Mutations in an antibody Fv designed against CbiX

The target was the cobalamin biosynthesis protein CbiX from Comamonadaceae.

Target sequence: MNPSFDSGTGVVLFAHGSRDPLWRLPIDAVAERMKATYPELPVAVAFLELTQPDLPSTIEQMMKQGLSHVRIVPMFLGVGRHAREDLPEIVHGLSEAYPQMRFELLPAMGEHPAMTSLMARIAAGHENPAIDI

Starting Fv, numbered sequentially along each chain: VH: QVQLVQSGAEVKKPGASVKVSCKASGYTFPVYKMEWVRQAPRQGLEWMGEIKTYNGKARLNQKFKDRVTMTRDTSTSTVYMELSSLRSEDTAVYYCARSFWLIEMDYWGQGTLVTVSS VL: DIVMTQTPLSLSVTPGQPASISCRSSQSLLEDDGHIFLYWYLHKPGQPPQLLIYEASNRASGVPDRFSGSGSGTDFTLKISRVEAEDVGVYYCMQGLEYPLTFGGGTKVEIK

Predicted complex (target, then binder):
């Protein structure tokens, strides 16, 4: 079943940056798969540090595309207490800087039960596991 | 280009107050926190506190909480640190530095020398 | 408050030789999600401090690869594989896990 989003919604895959140019490739691969699978859903990649584009620049580009609602997806395995406190503060800052935009901060990708199941199957040796979300 | 530009050096008498400014440019001001750190002569770095620029709420080092006030003005992208009841041991260079979650104090202001002399 | 202890207090190094600085925290800086709240700064004469290493081992933007950080838990090390004249200054470790944020006492690196 394809997800359904209101017109004007986009997704930001939010990840750590790196000095290593290969670091971003797994994140970019997710974005490319989303563009192929969900062509009506705008998606961008933004980085916390060290790599362009950053989150505010990405939000500005999405505004220029006419988007008014952004889902921010943390591309992390999990979050500790500091991230649970600090990520909402970042989103509050974005709301202050861009009052025309609505922001939704999702739980870290690695905390989703479907992702836990997929990681467990791969770790157990399934090279091409079926994905049933 | 990220820049943090601080106000100029100050000379104060004991018992006075000083207010140091830090003007930010080149980034989205409300998204980042601002830290204040000082260094007294021949001493190490000492964290004084931080302010969340989007709402103005500060978290202060308990050592200074009764004497320090941190504020900001989002319209000018400027943070302020005011230290009251100055003592000679408050003679130090005062720095602002920005933080963003796991990236603590990645850009620093040039520093503001505050000299407290009788 | 988390106490940060640096050793040595100073180093005198011949250019091109390695240097190693130790930092110990009074409690673990590792969070459940794997993040390590240990940072290294260099304070060169006449300049503000600069971030060298974040999360114990990640070099900040523009930092040469002769700088490397390591460690987990309570014991951390900053290494400079070949000290250059521009590396002179005072190195500080800092913890970002608990308030108040606290720095180590500093390690002065000099060229001999």
């Amino acid at each position: 079943m394809n997800p359904s989003f209101d017109s004007g919604t986009g997704v930001v895959l939010f990840a750590h940056g790196s000095r290593d140019p290969l670091w971003r490739l797994p994140i970019d691969a997710v974005a490319e798969r989303m563009k192929a699978t969900y062509p009506e859903l705008p998606v961008a990649v933004a980085f916390l540090e060290l790599t362009q584009p950053d989150l505010p620049s990405t939000i500005e580009q999405m505004m220029k595309q006419g988007l008014s609602h952004v889902r921010i997806v943390p591309m992390f395995l999990g979050v500790g207490r500091h991230a649970r406190e600090d990520l909402p503060e970042i989103v509050h800052g974005l709301s202050e800087a861009y009052p025309q935009m609505r922001f939704e901060l999702l739980p870290a990708m690695g905390e989703h039960p479907a992702m836990t199941s997929l990681m467990a199957r791969i770790a157990a040796g399934h090279e091409n596991p079926a994905i049933d979300i | 280009q990220v820049q943090l530009v601080q106000s100029g050096a100050e000379v104060k008498k004991p018992g006075a107050s000083v207010k140091v400014s830090c003007k930010a440019s080149g980034y989205t001001f409300p998204v980042y926190k601002m830290e204040w750190v000082r260094q007294a002569p021949r001493q190490g770095l000492e964290w004084m506190g931080e302010i969340k620029t989007y709402n103005g709420k500060a978290r202060l080092n308990q050592k200074f909480k009764d004497r320090v006030t941190m504020t900001r003005d989002t319209s000018t992208s400027t943070v302020y640190m005011e230290l009251s009841s100055l003592r000679s041991e408050d003679t130090a260079v005062y720095y602002c530095a920005r933080s963003f979650w796991l990236i603590e104090m990645d850009y620093w202001g040039q520093g503001t020398l505050v000299t407290v002399s009788s | 408050d988390i106490v940060m202890t640096q050793t040595p207090l100073s180093l005198s190094v011949t250019p091109g030789q390695p240097a190693s600085i130790s930092c110990r925290s009074s409690q673990s800086l590792l969070e459940d999600d794997g993040h390590i709240f240990l940072y290294w700064y260099l304070h060169k004469p006449g300049q503000p401090p600069q971030l060298l290493i974040y999360e114990a081992s990640n070099r900040a933007s523009g930092v040469p690869d002769r700088f490397s950080g390591s460690g987990s838990g309570t014991d951390f090390t900053l290494k400079i594989s070949r000290v250059e004249a521009e590396d002179v200054g005072v190195y500080y470790c800092m913890q970002g896990l608990e308030y108040p944020l606290t720095f180590g006492g500093g390690t002065k690196v000099e060229i001999k």

All structures and changes in binding described here were predicted by computation, and none was checked by measurement.

The first variant carried light-chain Glu31→Tyr, with the starting Fv as its template. In CDR-L1, Glu31 lay against target Gly80 and Arg81 and formed hydrogen bonds to the backbone of Arg81 and His82 and to the His82 side chain. Predicted binding was weaker. The variant could not be placed reliably on the target, but a bulky phenol probably could not reproduce the hydrogen bonds of the carboxylate.

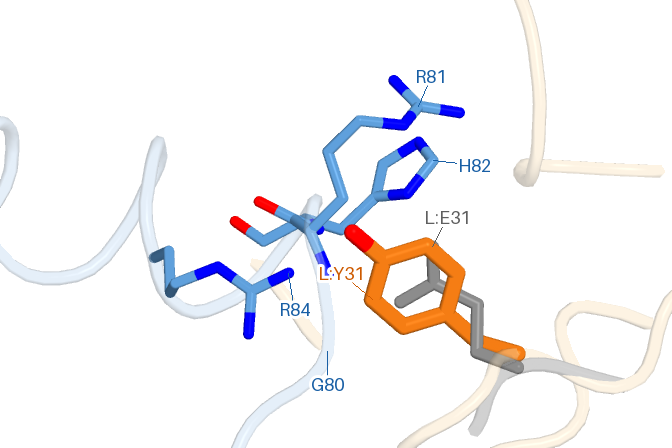
Light-chain Glu31→Tyr laid onto the template's pose, with the old side chain in gray, the new one in orange and target Gly80, Arg81, His82 and Arg84 in blue. Only one of the repeated predictions is pictured each time, with dashes for its possible hydrogen bonds; the description keeps to bonds found in a majority of the models.

The next variant combined heavy-chain Tyr54→Ser/light-chain Asp33→Asn. Tyr54, in CDR-H2, hydrogen-bonded to target Glu89 and His92 and rested against both and against Gly93. Asp33, in CDR-L1, touched target Val79 and Gly80 and hydrogen-bonded to the Gly80 backbone. The pair weakened predicted binding and gave no dependable model of the complex. Loss of the ring, the charge or both could have been responsible.

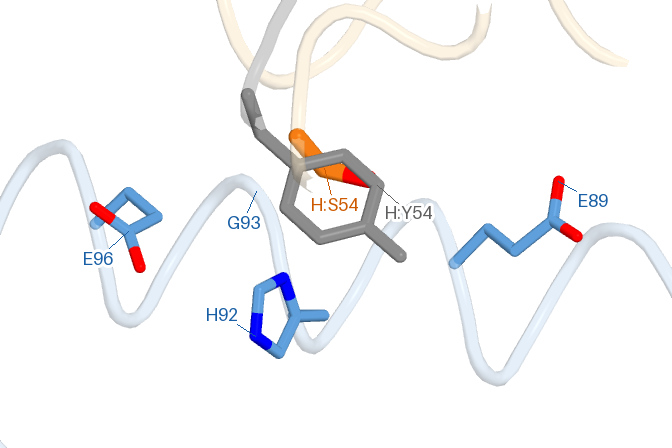
Heavy-chain Tyr54→Ser beside target Glu89, His92, Gly93 and Glu96.

Heavy-chain Val31→Glu/Trp101→Met altered two hydrophobic residues. Val31, in CDR-H1, contacted target Gly93 and Leu94, while Trp101, in CDR-H3, sat among target Leu48, Phe76, Ala83, Asp86 and Leu87. Binding was predicted to be weaker, and the new contacts were uncertain. A charge beside a nonpolar patch and the removal of a broad ring were both plausible costs, which this variant could not separate.

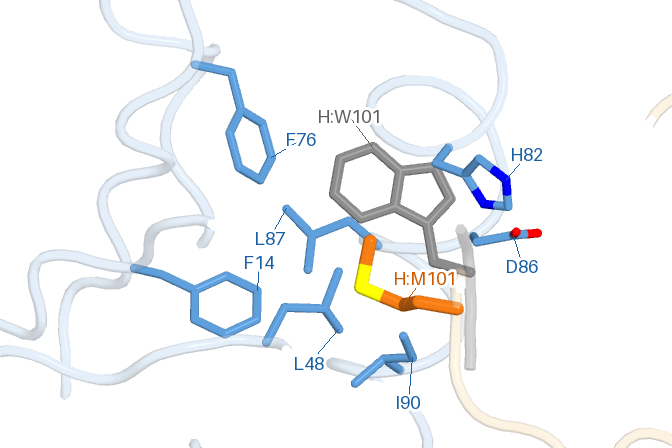
Heavy-chain Trp101→Met among target Phe14, Leu48, Phe76, His82, Asp86, Leu87 and Ile90.

Heavy-chain Val31→Trp replaced only the valine that met target Gly93 and Leu94. The computed result was weaker binding, without a well-defined complex. Because tryptophan is also hydrophobic, the likely difficulty was its size so close to the target helix.

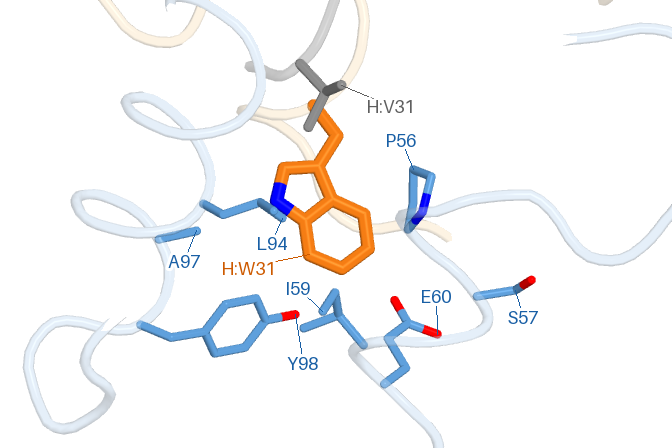
Heavy-chain Val31→Trp near target Pro56, Glu60, Leu94, Ala97 and Tyr98.

Heavy-chain Tyr54→Leu put an aliphatic side chain in place of the phenol that bonded to target Glu89 and His92. This variant was expected to bind more weakly than the template. Its placement was unresolved, but a leucine side chain cannot form hydrogen bonds, which suggested that nonpolar contact alone was insufficient here.

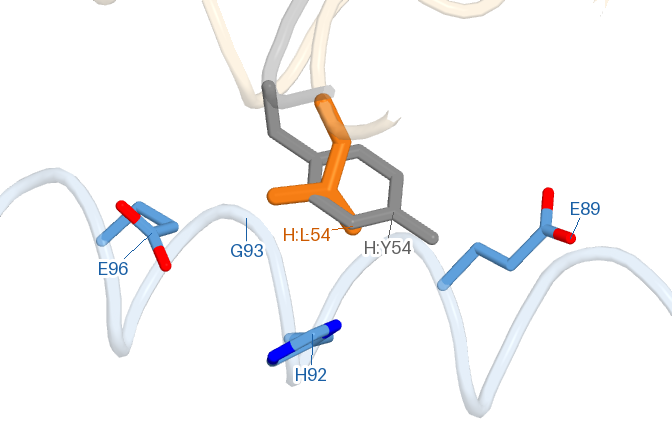
Heavy-chain Tyr54→Leu with target Glu89, His92, Gly93 and Glu96.

Heavy-chain Tyr54→His exchanged the same phenol, lying along target Glu89, His92 and Gly93, for an imidazole. Predicted binding was stronger, and this variant became the template. His54 kept the hydrogen bond to Glu89 and the packing against His92 and Gly93, although it no longer hydrogen-bonded to His92. A compact polar ring may have fitted the helix better than tyrosine, while offering a combination of flat surface and hydrogen bonding that leucine and serine lacked.

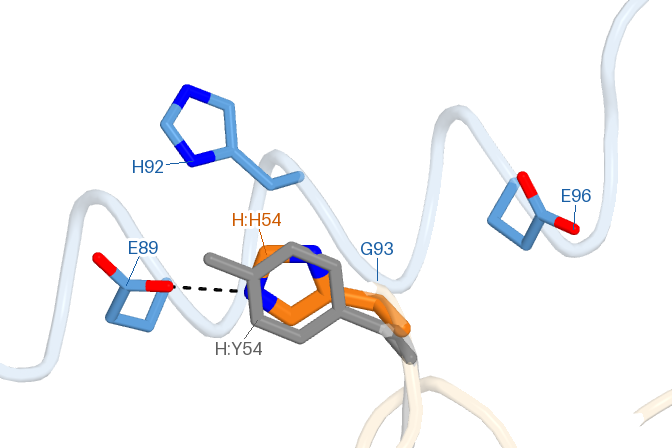
Heavy-chain Tyr54→His with target Glu89, His92, Gly93 and Glu96.

Light-chain Asp33→Ser shortened the residue that touched target Val79 and bonded to the Gly80 backbone. The mutation made predicted binding much weaker. No trustworthy pose emerged, but a short, neutral hydroxyl was probably a poor substitute for a carboxylate, which readily accepts hydrogen bonds from backbone amides.

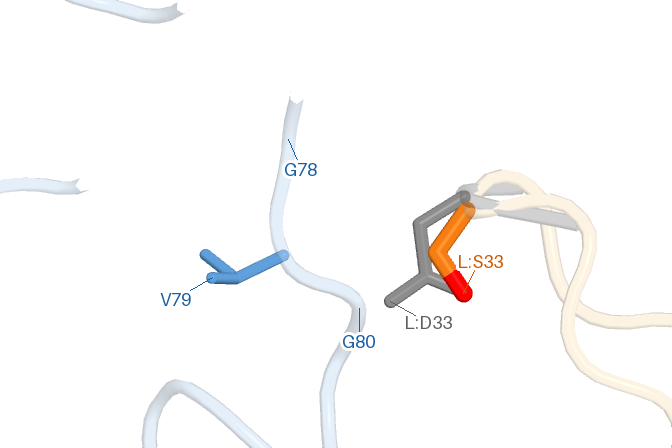
Light-chain Asp33→Ser beside target Gly78, Val79 and Gly80.

In CDR-L3, light-chain Leu97→Pro changed a residue that leaned on target His82 and used its own backbone to hydrogen-bond to Arg81 and His82. Weaker binding was predicted, with no clear arrangement of the partners. Proline restricts the main chain and lacks an amide hydrogen, so it may have disturbed the loop geometry behind those bonds.

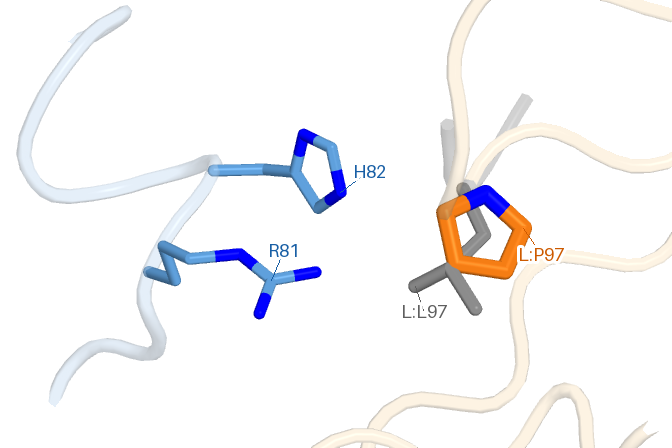
Light-chain Leu97→Pro beside target Arg81 and His82.

Light-chain Arg59→Asp reversed a charge in CDR-L2. Arg59 made a backbone hydrogen bond to target Arg19 but also brought a positive charge close to it. Predicted binding was essentially unchanged, and the template kept Arg59. Asp59 packed against Arg19 and formed a salt bridge with it, and light-chain Asp65 gained a salt bridge to the same arginine. The cost of taking charges out of water, or the loss of the backbone bond, may have offset these gains.

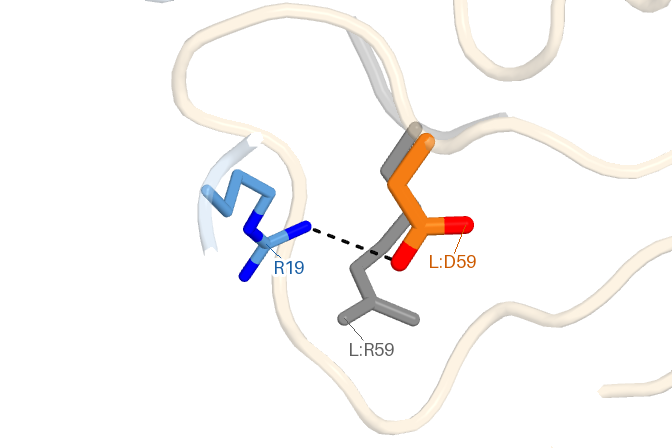
Light-chain Arg59→Asp beside target Arg19.

Light-chain Asp33→Leu substituted a nonpolar side chain of similar shape for the aspartate at target Val79 and Gly80. Computed binding was much weaker, and the complex could not be modelled with confidence. Together with the serine variant, this suggested that the target loop needed the carboxylate itself.

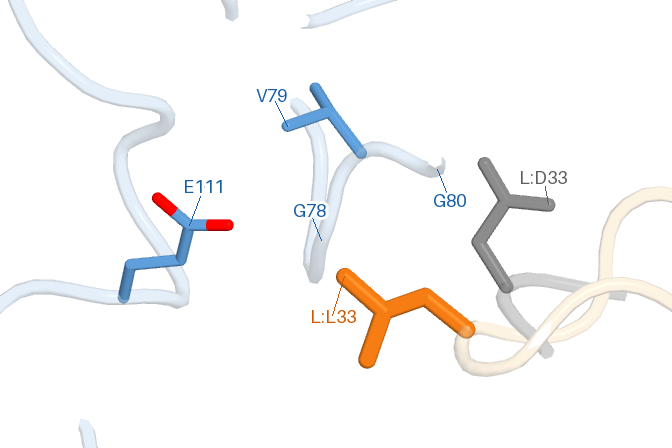
Light-chain Asp33→Leu near target Gly78, Val79, Gly80 and Glu111.

Heavy-chain Leu102→Trp enlarged a CDR-H3 residue that contacted target Leu48. The prediction was for much weaker binding. Although the new contacts could not be established, the indole may have been too large for the space or may have displaced neighboring residues of CDR-H3.

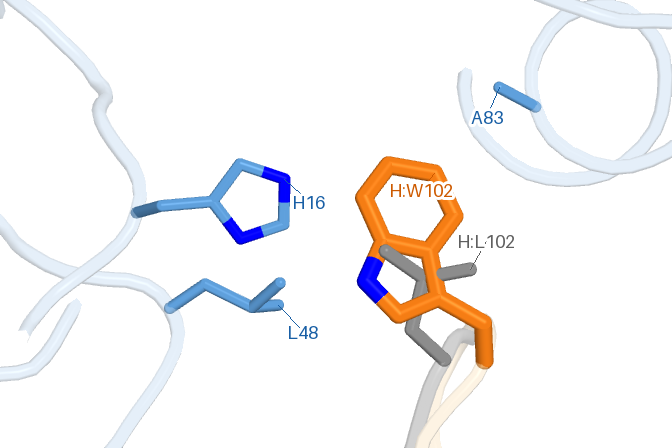
Heavy-chain Leu102→Trp near target His16, Leu48 and Ala83.

Light-chain Glu31→Asp removed one methylene from the side chain that hydrogen-bonded to target Arg81 and His82. Predicted binding became much weaker, and no reliable pose was found. Since the charge was preserved, reach was the likely problem. With the tyrosine result, this pointed to a need for a carboxylate held at the length of glutamate.

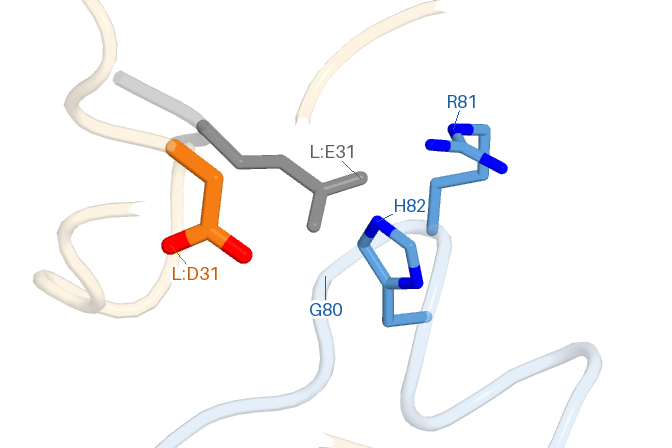
Light-chain Glu31→Asp beside target Gly80, Arg81 and His82.

Heavy-chain Lys33→Arg changed a CDR-H1 residue that only grazed target Asp86. The variant was predicted to bind more weakly, and its position on the target was uncertain. So slight an original contact did not explain the result.

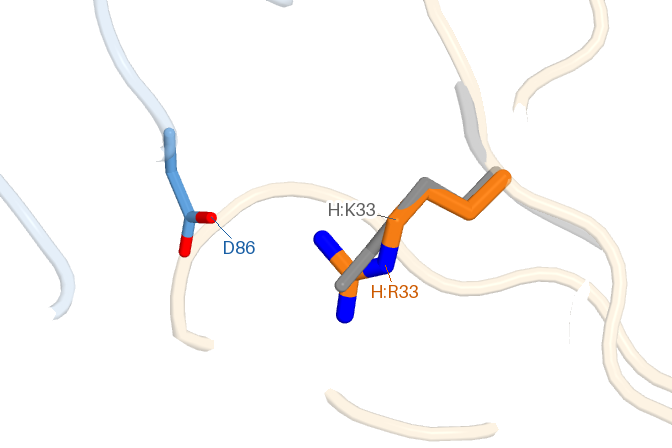
Heavy-chain Lys33→Arg near target Asp86.

Light-chain Asp33→His/Ser61→Tyr replaced the aspartate bonded to the target Gly80 backbone and a CDR-L2 serine in marginal contact with target Arg19 and Leu50. Much weaker binding was predicted, without a credible model of the interface. Loss of the carboxylate would fit the other Asp33 variants, although a contribution from Tyr61 could not be excluded.

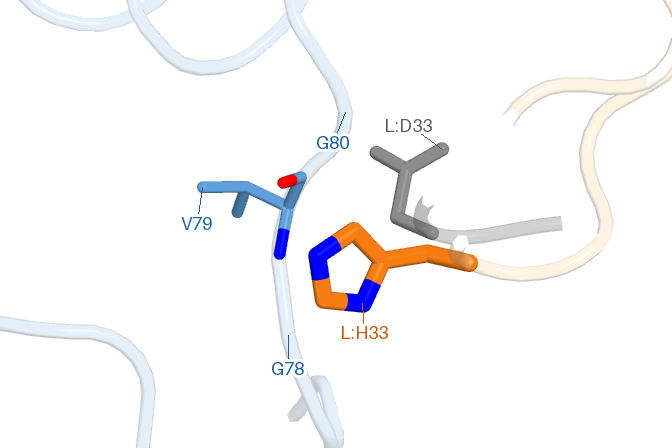
Light-chain Asp33→His beside target Gly78, Val79 and Gly80.

Light-chain Leu97→Phe introduced a ring where leucine touched target His82 and made backbone hydrogen bonds to Arg81 and His82. The mutation strengthened predicted binding and joined heavy-chain His54 in the template. Phe97 retained these contacts. Nearby, light-chain Glu31 lost its bond to the target His82 backbone, and light-chain Gly96 lost its backbone bond to His82. The contacts alone therefore did not account for the gain, though a phenyl ring may have packed more favorably against the imidazole.

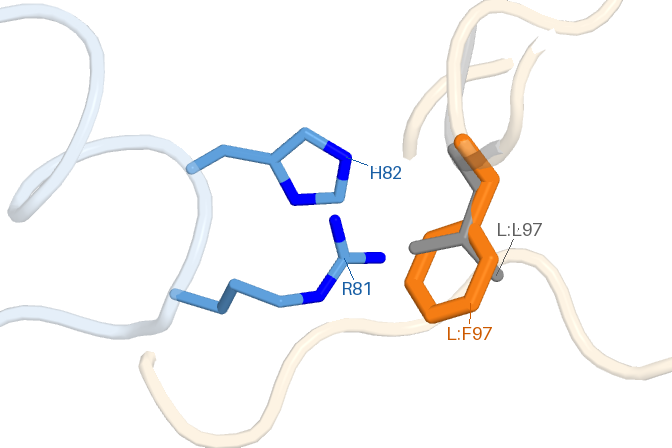
Light-chain Leu97→Phe beside target Arg81 and His82.

Heavy-chain Trp101→Tyr/light-chain Ala60→Trp altered both chains. Trp101 contacted target Leu48, Phe76, Ala83, Asp86 and Leu87, whereas Ala60, in CDR-L2, had no persistent contact with the target. Predicted binding was much stronger, and both mutations were kept. Tyr101 occupied much the same site, losing Phe76 and gaining His82. Trp60 lay against target Leu50 and made a backbone hydrogen bond to Arg19. Added nonpolar contact at Leu50, a better fit of the smaller ring at position 101, or both could have produced the gain, since neither mutation was examined alone.

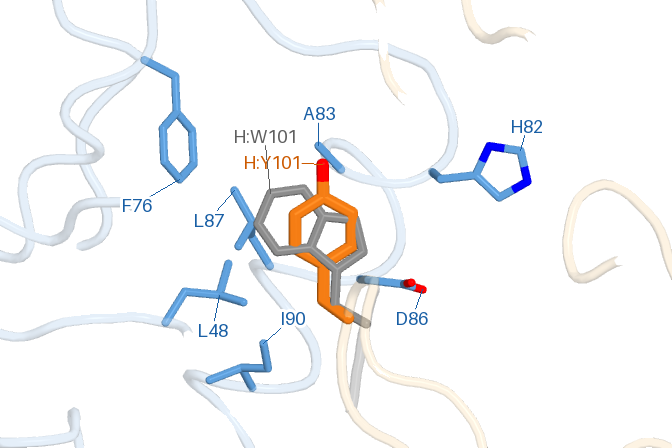
Heavy-chain Trp101→Tyr among target Leu48, Phe76, His82, Ala83, Asp86, Leu87 and Ile90.

The best-ranked design thus carried heavy-chain Tyr54→His/Trp101→Tyr and light-chain Ala60→Trp/Leu97→Phe. Its predicted binding was much stronger than that of the starting Fv, and its interface was modelled with confidence.

Final sequence: VH: QVQLVQSGAEVKKPGASVKVSCKASGYTFPVYKMEWVRQAPRQGLEWMGEIKTHNGKARLNQKFKDRVTMTRDTSTSTVYMELSSLRSEDTAVYYCARSFYLIEMDYWGQGTLVTVSS VL: DIVMTQTPLSLSVTPGQPASISCRSSQSLLEDDGHIFLYWYLHKPGQPPQLLIYEASNRWSGVPDRFSGSGSGTDFTLKISRVEAEDVGVYYCMQGFEYPLTFGGGTKVEIK

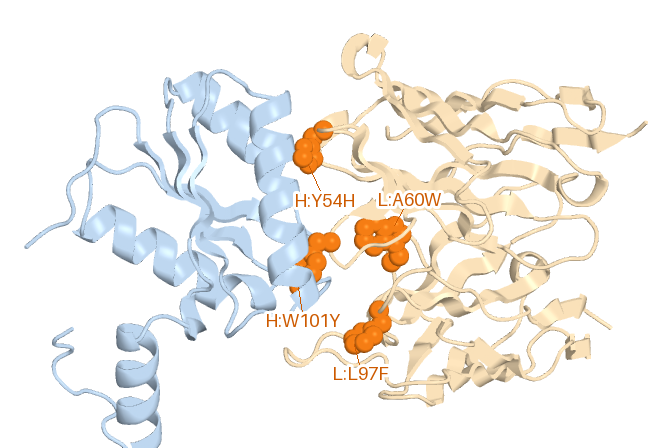
The whole final complex, with the target in pale blue, the Fv in pale orange and the side chains that differ from the start as orange spheres.

Along target Val79 to His82, the predictions favored carboxylates of the appropriate length directed at the backbone, namely light-chain Glu31 and Asp33. They also favored aromatic packing on target His82, supplied by light-chain Phe97 alongside the unvaried Phe37. On the target helix from Glu89 to Leu94, they preferred a small nonpolar residue at heavy-chain position 31 and a compact, hydrogen-bonding ring at heavy-chain position 54. Around target Leu48 and Leu50, the favored combination was heavy-chain Tyr101 with light-chain Trp60. Other modelled contacts were never varied, including heavy-chain Phe100 against target Leu48 and Ile90, the salt bridge from heavy-chain Lys52 to target Glu89, and the hydrogen bond from light-chain Tyr54 to target Glu49.

The predictions disfavored replacing light-chain Glu31 or Asp33, even by the conservative Glu31→Asp. They also argued against tryptophan at heavy-chain positions 31 and 102, leucine at heavy-chain 54, arginine at heavy-chain 33 and proline at light-chain 97. Adding salt bridges to target Arg19 brought no predicted advantage.